A nanobody against a DUF721 domain-containing protein

The starting design was a 122-residue nanobody modelled against a largely helical surface of its target, a DUF721 domain-containing protein from Acidobacteriota. All structures and binding outcomes here are computed predictions, and none has been checked by experiment.

Target sequence: MFSSKELAPGTIMKLIAAQPHSWGKVEASWHLAVGGAMARLSSPIREADGVIYVRAKDGRVAEQLDLHRRVIEGRLRELLGDAGRTFSVI

Starting binder: EVQLLESGGGEVQPGGSLRLSCAASGFTISDGLMSWYRQAPGKQREWVSTITLGGSTIYAESVKGRFTISRDNAKNTLYLQMSSLRAEDTAVYYCAKTTYLGGKITFVSLSWGQGTLVTVKP

Backbone model:
């Protein structure tokens, strides 16, 4: 019988935020910032000048990302600092 | 139903190598963050490594350069290749799937396997 164990919402974010900057950190940060469902429907492509450039599966995903922009960007800044101040859907 | 089954643990001499496997069912391992954790006797479970949806990898400083996380999507299996093993690597190793709860704000939980014991003998 397998079991699951819940972590407090901030625990894995703290682990990731403490990592040296890397593309893996950017990808993990996107996943944590937008949640599992949106992370499967969007992907970071590159970063430049504090902007994370993201490809969304379709226009509806892009609208959902924009609808929740304030929360997502807050989490990105917590995880990536100045490297993740905002995102742009391309 | 999500299931994770770790295997490949055993006894090894210092400096030795082992490859751990985690067979997953009930989900596709490339659809989320997959991680390895470990727990030494009397200690809290600690993070070892994560592989992302895109295949990028991240390691705890204590294992960087010695351990390699990977996956085989066709076999739906996660791996941890361990080398240059030390006494302090002795622990039960768990693979973990990151699970999201709630709709608007991400709540993170981990699903765990039963674990596989790695013992590095003196």
């Amino acid at each position: 019988m397998f079991s699951s164990k819940e972590l407090a919402p901030g625990t894995i974010m703290k682990l990731i935020a403490a990592q040296p900057h890397s593309w893996g950190k950017v990808e993990a940060s996107w996943h944590l910032a937008v949640g599992g469902a949106m992370a499967r429907l969007s992907s970071p492509i590159r970063e430049a000048d504090g902007v994370i450039y993201v490809r969304a599966k379709d226009g509806r995903v892009a609208e959902q990302l924009d609808l929740h922009r304030r929360v997502i960007e807050g989490r990105l800044r917590e995880l990536l600092g100045d490297a993740g101040r905002t995102f742009s859907v391309i | 139903e999500v299931q994770l089954l770790e295997s490949g643990g055993g006894e090894v001499q210092p400096g030795g190598s082992l490859r751990l496997s985690c067979a997953a069912s009930g989900f596709t391992i490339s659809d989320g963050l997959m991680s390895w954790y470990r727990q030494a006797p009397g200690k809290q479970r600690e993070w070892v490594s994560t592989i992302t949806l895109g295949g990028s990898t991240i390691y705890a400083e204590s294992v960087k350069g010695r351990f390699t996380i990977s996956r085989d999507n066709a076999k739906n299996t996660l791996y941890l290749q361990m080398s240059s093993l030390r006494a302090e690597d002795t622990a039960v190793y768990y693979c973990a799937k990151t699970t999201y709860l709630g709709g608007k704000i991400t709540f993170v939980s981990l699903s765990w396997g039963q674990g596989t014991l790695v013992t590095v003998k003196p």

Residues are numbered sequentially along each chain, not by an antibody scheme. In CDR1, the binder's L33 lay against target A28, H31 and L32, and D31 met target R40. In CDR2, T52 and S56 both hydrogen-bonded to target E27, flanked by binder L53 and I58. In CDR3, Y100 rested on target H31, G35 and G36. The end of that loop and several framework residues covered the target's N-terminal stretch. Each candidate was made from the best design so far, the incumbent, and compared with it.

1. G to S at position 54, set against the incumbent, was about a tie in predicted binding. The CDR2 glycine had only grazed target E27, and serine formed a hydrogen bond to it. That carboxylate already had binder T52 and S56 as partners, so another donor may have had little to add. Glycine stayed.

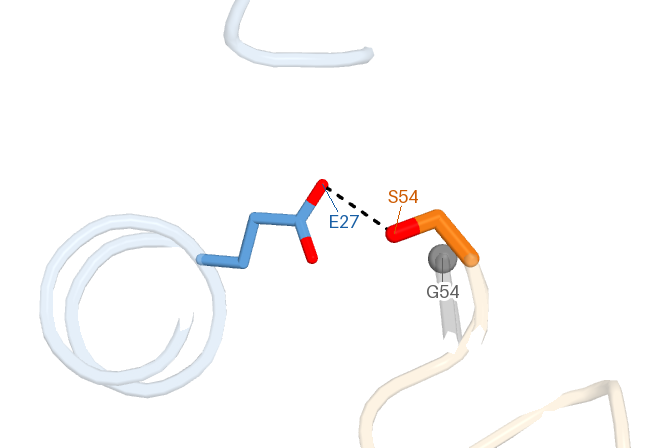
G to S at position 54 near target E27, with the old side chain gray, the new one orange and target residues blue. Here and below, any dashes link polar atoms that lie close in one sampled model; a bond that most other predictions lack is treated as absent in the text.

2. L to N at position 33 was examined, and predicted binding was greatly diminished. Leucine had sat against target A28, H31 and L32, whereas the asparagine variant could not be placed reliably on the target. An amide is costly to strip of water, and this mostly nonpolar patch probably offered little in return. The change was dropped.

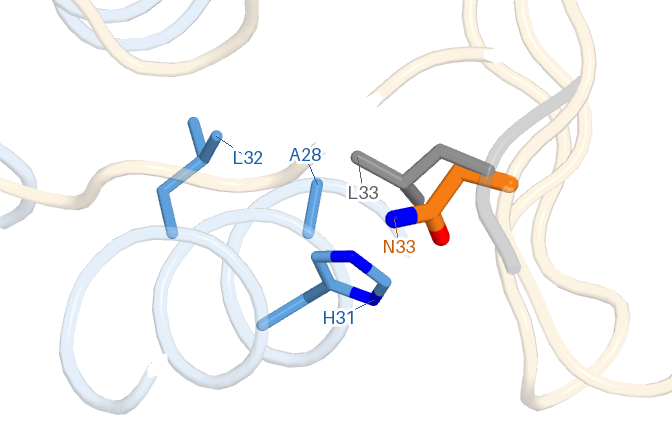
L to N at position 33, laid onto the earlier design's pose, with target A28, H31 and L32.

3. When I was changed to F at position 105, predicted binding stayed about where it was. The CDR3 isoleucine had just brushed target R75. Phenylalanine reached target V34, H68 and R75, and its backbone hydrogen-bonded to R75. The contacts do not explain why this wider footprint brought no gain, and isoleucine was kept.

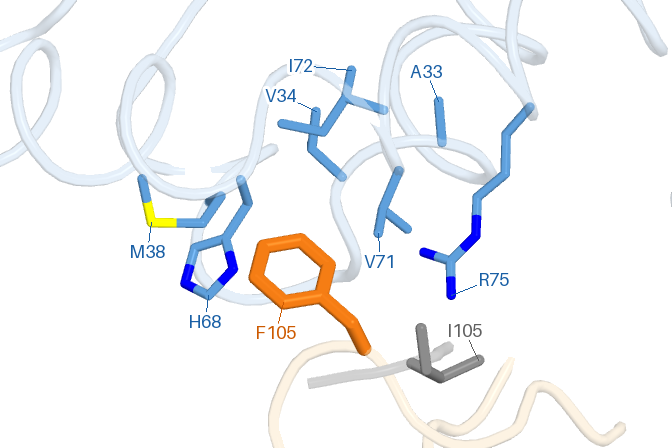
I to F at position 105, with target residues including V34, H68 and R75.

4. The candidate with S to D at position 56 was predicted to bind far more weakly than the incumbent. Serine had hydrogen-bonded to target E27, and with aspartate no dependable binding mode emerged. The likely cause was that a donor had been replaced by a carboxylate, bringing negative charges together. Serine remained.

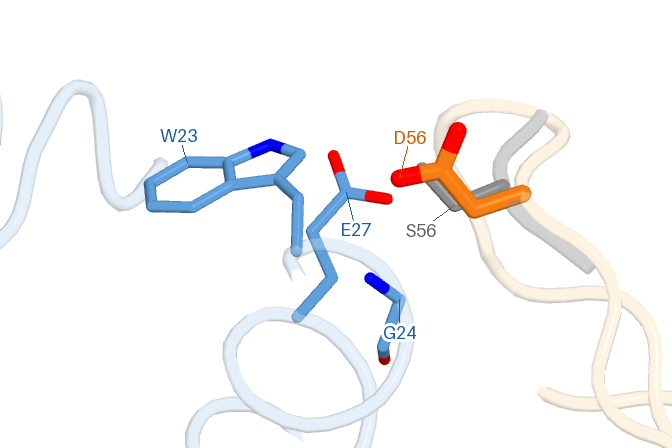
S to D at position 56, with target W23, G24 and E27.

5. L to Y at position 33 produced much looser predicted binding. In place of leucine's fit against target A28, H31 and L32, there was no convincing arrangement of the complex. Tyrosine brings both a rigid ring and a polar hydroxyl, and the patch may have been unable to house that combination. The incumbent stood.

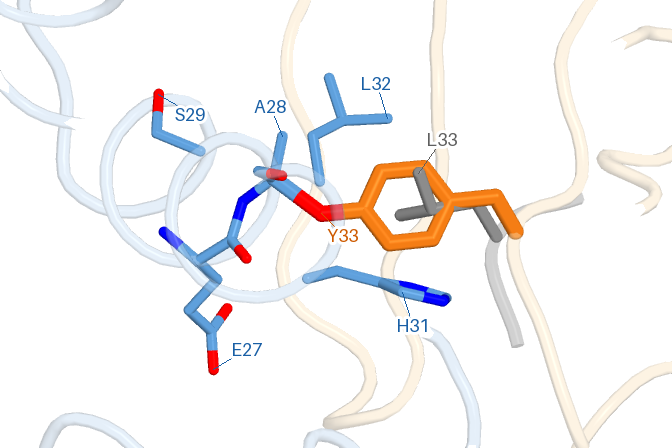
L to Y at position 33, with target E27, A28, S29, H31 and L32.

6. With I to L at position 58, the predicted advantage went to the candidate. Isoleucine had touched target Q19 and G24, while leucine lay along G24 and K25. These isomers differ in where they branch, and moving the branch outward may have let the side chain settle better on the helix, where glycine leaves an open surface. This became the incumbent.

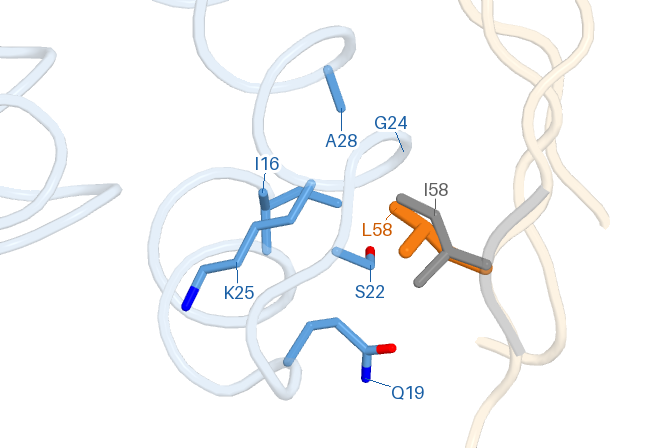
I to L at position 58, with target residues including Q19, G24 and K25.

7. L to N at position 53 was tried, and predicted binding was essentially unaffected. Leucine had covered target H31, A39 and R40, whereas asparagine only skimmed H31 and A39. Elsewhere, the binder's framework Y37 picked up target L15. Either that made up the difference or the leucine contributed little to begin with. The change was not carried forward.

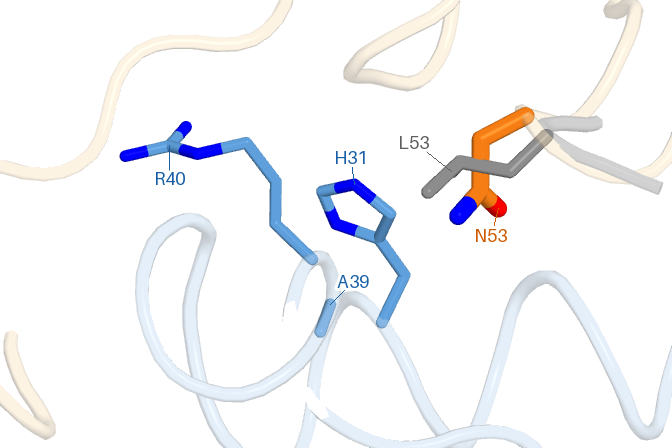
L to N at position 53, with target H31, A39 and R40.

8. When T was changed to F at position 52, predicted binding fell steeply. Threonine had hydrogen-bonded to target E27 while fitting against E27 and A28, and the variant found no well-defined position on the target. Phenylalanine removes the hydroxyl and adds considerable bulk, and either could have been responsible. Threonine was retained.

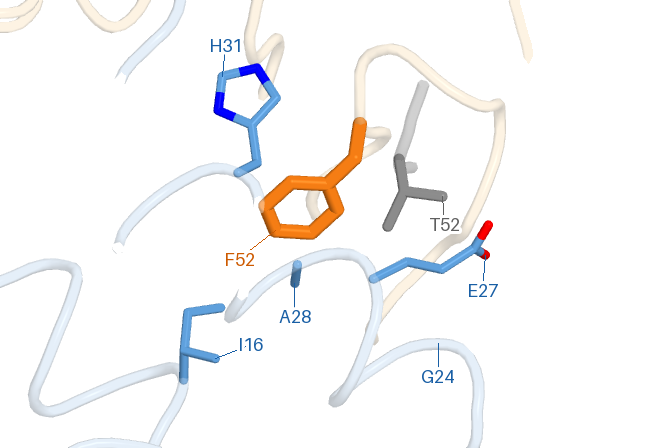
T to F at position 52, with target I16, G24, E27, A28 and H31.

9. The candidate with G to D at position 54 was expected to bind much more weakly than the incumbent. Where glycine had hardly met target E27, aspartate pressed against it and placed a negative charge close by. Because serine had been tolerated here, repulsion is a likelier explanation than the loss of glycine itself. The candidate was set aside.

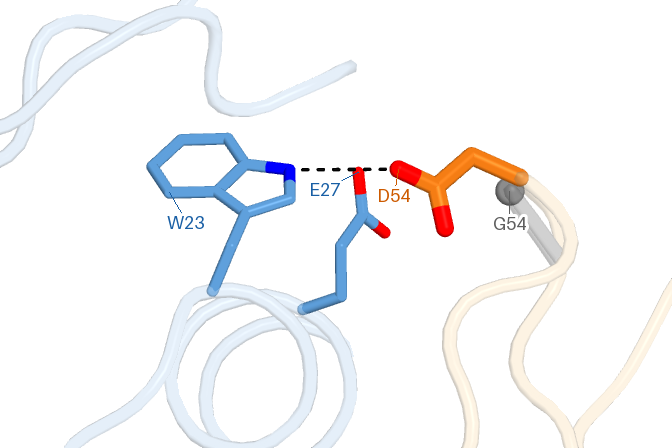
G to D at position 54, with target W23 and E27.

10. L to Q at position 53 gave roughly equivalent predicted binding. Glutamine traded leucine's contacts with target H31, A39 and R40 for a hydrogen bond to the A39 backbone. Binder T52 also gained contact with target G24, and binder I105 with target R75. Together with the asparagine result, this suggested that position 53 did not need to be hydrophobic. Leucine stayed.

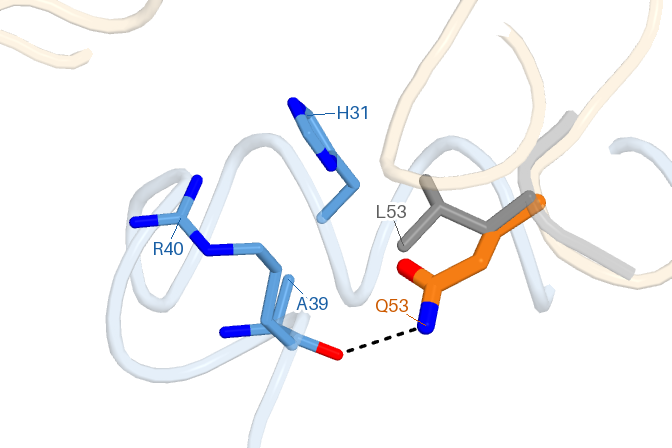
L to Q at position 53, with target H31, A39 and R40.

11. L to E at position 110, set against the incumbent, came out ahead in predicted binding. This CDR3 leucine had rested on target L7, and glutamate lay against target I12 instead. Binder Y37 gained target L15, the backbone of binder I105 hydrogen-bonded to target R75, and binder S109 lost target E6. No salt bridge appeared for the glutamate, so the benefit may have come from a resettling of the interface rather than from the charge. The change was carried forward alongside L58.

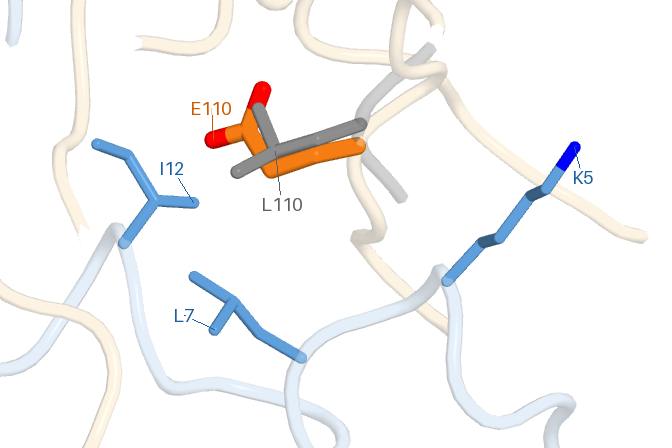
L to E at position 110, with target K5, L7 and I12.

12. S to N at position 56 was examined, and modelled binding was diminished. Asparagine kept the hydrogen bond to target E27 and added contact with target G24. Making that bond was apparently not enough, and the shorter serine may have made it with better geometry or less crowding. The incumbent was unchanged.

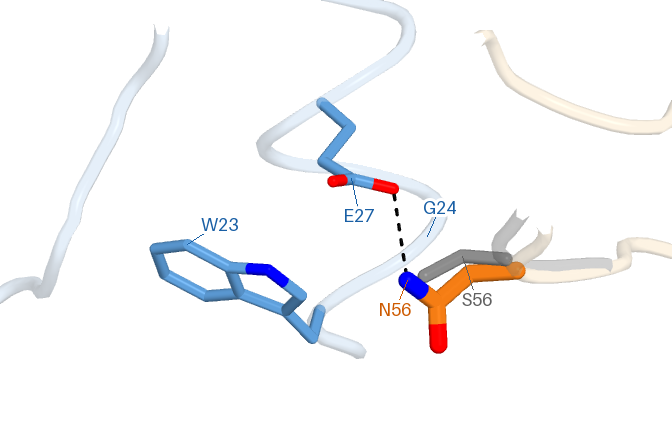
S to N at position 56, with target W23, G24 and E27.

13. When L was changed to M at position 58, predicted binding went down. Methionine preserved the contacts with target G24 and K25 and extended to I16, but binder Y100 lost a hydrogen bond to target H31. That loss, or the cost of ordering a more flexible side chain, may have outweighed the extra reach. Leucine was kept.

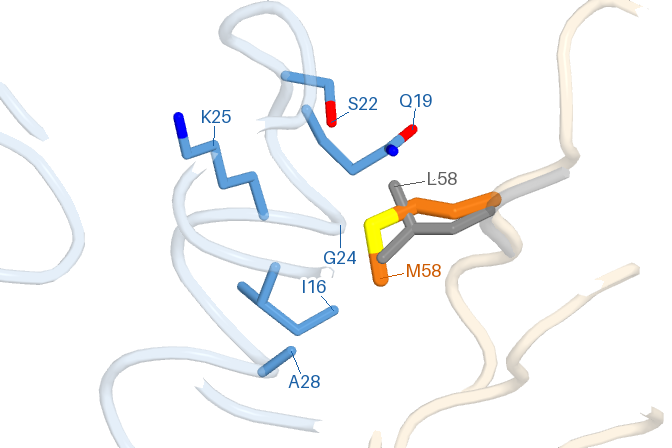
L to M at position 58, with target residues including I16, G24 and K25.

14. The candidate with S to F at position 56 was predicted to bind more weakly than the incumbent. The ring spread over target W23, G24 and E27, and the backbone of binder G54 gained a hydrogen bond to E27. Serine's own bond to that glutamate was gone, however, and the new contacts did not appear to replace it. The change was dropped.

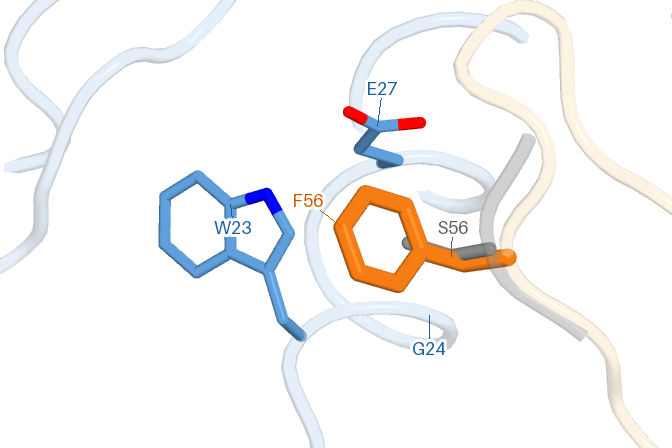
S to F at position 56, with target W23, G24 and E27.

15. L to A at position 58 produced far looser predicted binding. With the leucine that had covered target G24 and K25 cut back to a methyl group, the complex could no longer be modelled with confidence. Taken with isoleucine and methionine, this suggested that the site needed nonpolar bulk and was also sensitive to its shape. The incumbent stood.

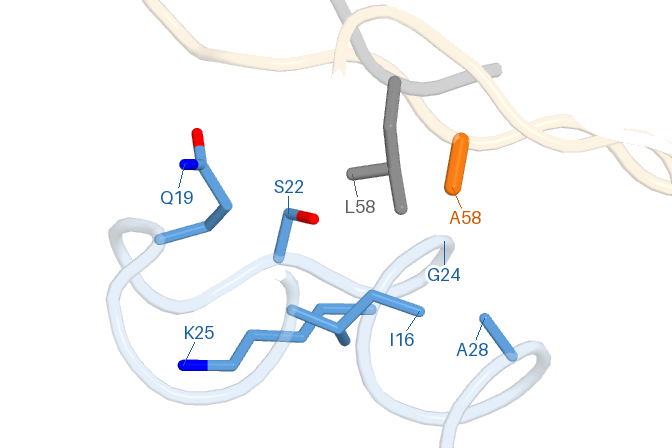
L to A at position 58, with target residues including Q19, G24 and K25.

16. With L to F at position 33, the predicted advantage stayed with the incumbent. Phenylalanine retained target A28, H31 and L32 and reached I12 and I16, while binder T106 gained target R75. The added contacts do not account for the decline, though the ring may have been too large to sit comfortably. It cost less than tyrosine or asparagine had, consistent with a site that disfavors polar groups. Leucine remained.

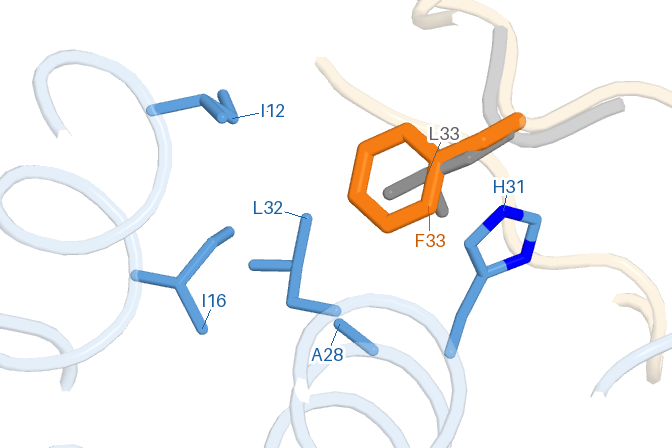
L to F at position 33, with target I12, I16, A28, H31 and L32.

17. S to V at position 56 was tried, and predicted binding was sharply reduced. Valine touched target W23, G24 and E27 but could not supply serine's hydrogen bond. Size alone cannot explain this, since the larger phenylalanine did less harm. The compensating backbone bond from binder G54 did not appear here, which may have left E27 poorly satisfied beside a nonpolar group. Serine was retained.

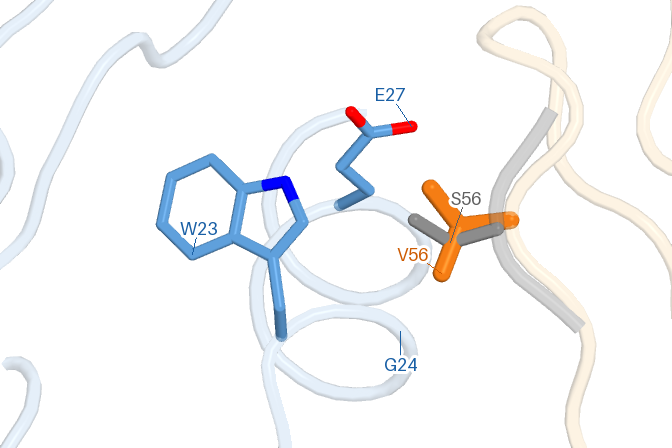
S to V at position 56, with target W23, G24 and E27.

18. When Y was changed to F at position 100, predicted binding went up. Tyrosine had hydrogen-bonded to both the backbone and side chain of target H31. Phenylalanine gave up those bonds, stayed on target H31, G35 and G36, and added L32. The hydroxyl may not have repaid the cost of its burial, or its removal may have let the ring seat more closely. This became the incumbent.

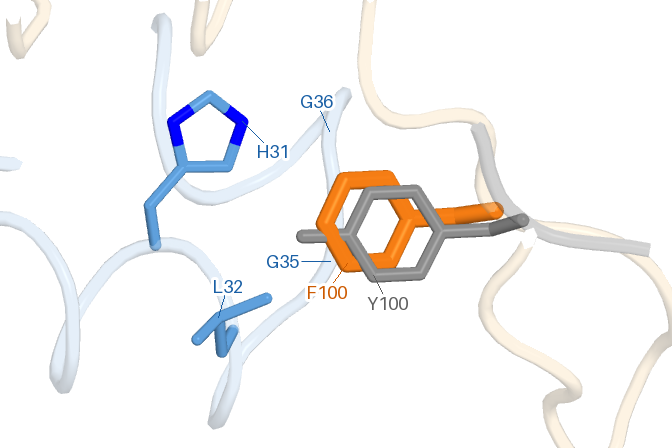
Y to F at position 100, with target H31, L32, G35 and G36.

19. The candidate with T to M at position 98 was predicted to bind far more weakly than the incumbent. The CDR3 threonine had made only glancing contact with target I12 and L32, and methionine lay against I12. These contacts do not explain so large a drop, although a longer side chain near the base of CDR3 might have disturbed the loop. Threonine stayed.

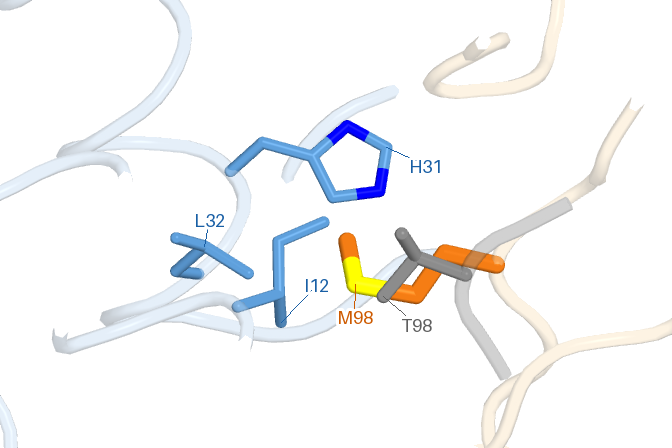
T to M at position 98, with target I12, H31 and L32.

The best design overall was candidate 18, which carried I to L at position 58, L to E at position 110 and Y to F at position 100. It was predicted to bind far better than the starting design, and its interface was modelled with confidence.

Final binder: EVQLLESGGGEVQPGGSLRLSCAASGFTISDGLMSWYRQAPGKQREWVSTITLGGSTLYAESVKGRFTISRDNAKNTLYLQMSSLRAEDTAVYYCAKTTFLGGKITFVSESWGQGTLVTVKP

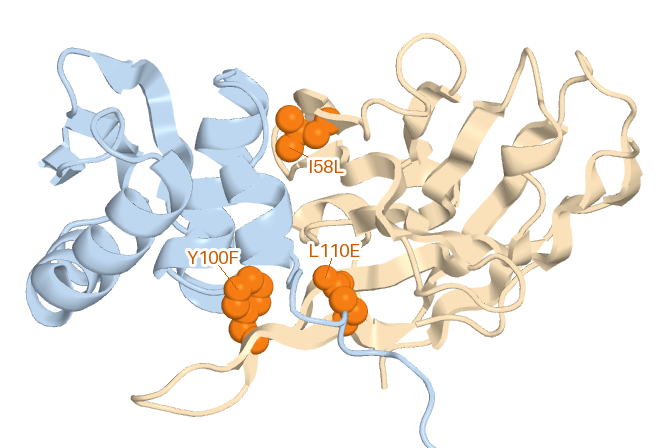
The whole final complex, with the target pale blue, the binder pale orange and the side chains that differ from the start as orange spheres.

The predictions favored a binder fitted closely to the target's helical surface from G24 to G36. The main nonpolar contacts came from binder L33 on target A28, H31 and L32, binder L58 on target G24 and K25, and binder F100 on target H31, L32, G35 and G36. Leucine was the best residue tried at both 33 and 58, and a ring without a hydroxyl was preferred at 100. Target E27 was the polar anchor, best served by the small hydroxyl side chains of binder T52 and S56.

Around that core, binder D31 met target R40, and framework Y37, W47 and W112 held the target's N-terminal stretch, though none of these was varied. Glutamate was favored over leucine at binder position 110, perhaps indirectly, since it was not among the final design's main contacts. Position 53 accepted amides, 54 accepted serine and 105 accepted phenylalanine, all without predicted gain.

The predictions argued against acidic residues at binder positions 54 and 56 beside target E27, and against giving up the hydroxyls at 52 and 56. They also disfavored polar or aromatic residues at 33, alanine or methionine at 58, and methionine at 98. On this surface they rewarded side chains of matching size and chemistry more than those that simply touched more of the target.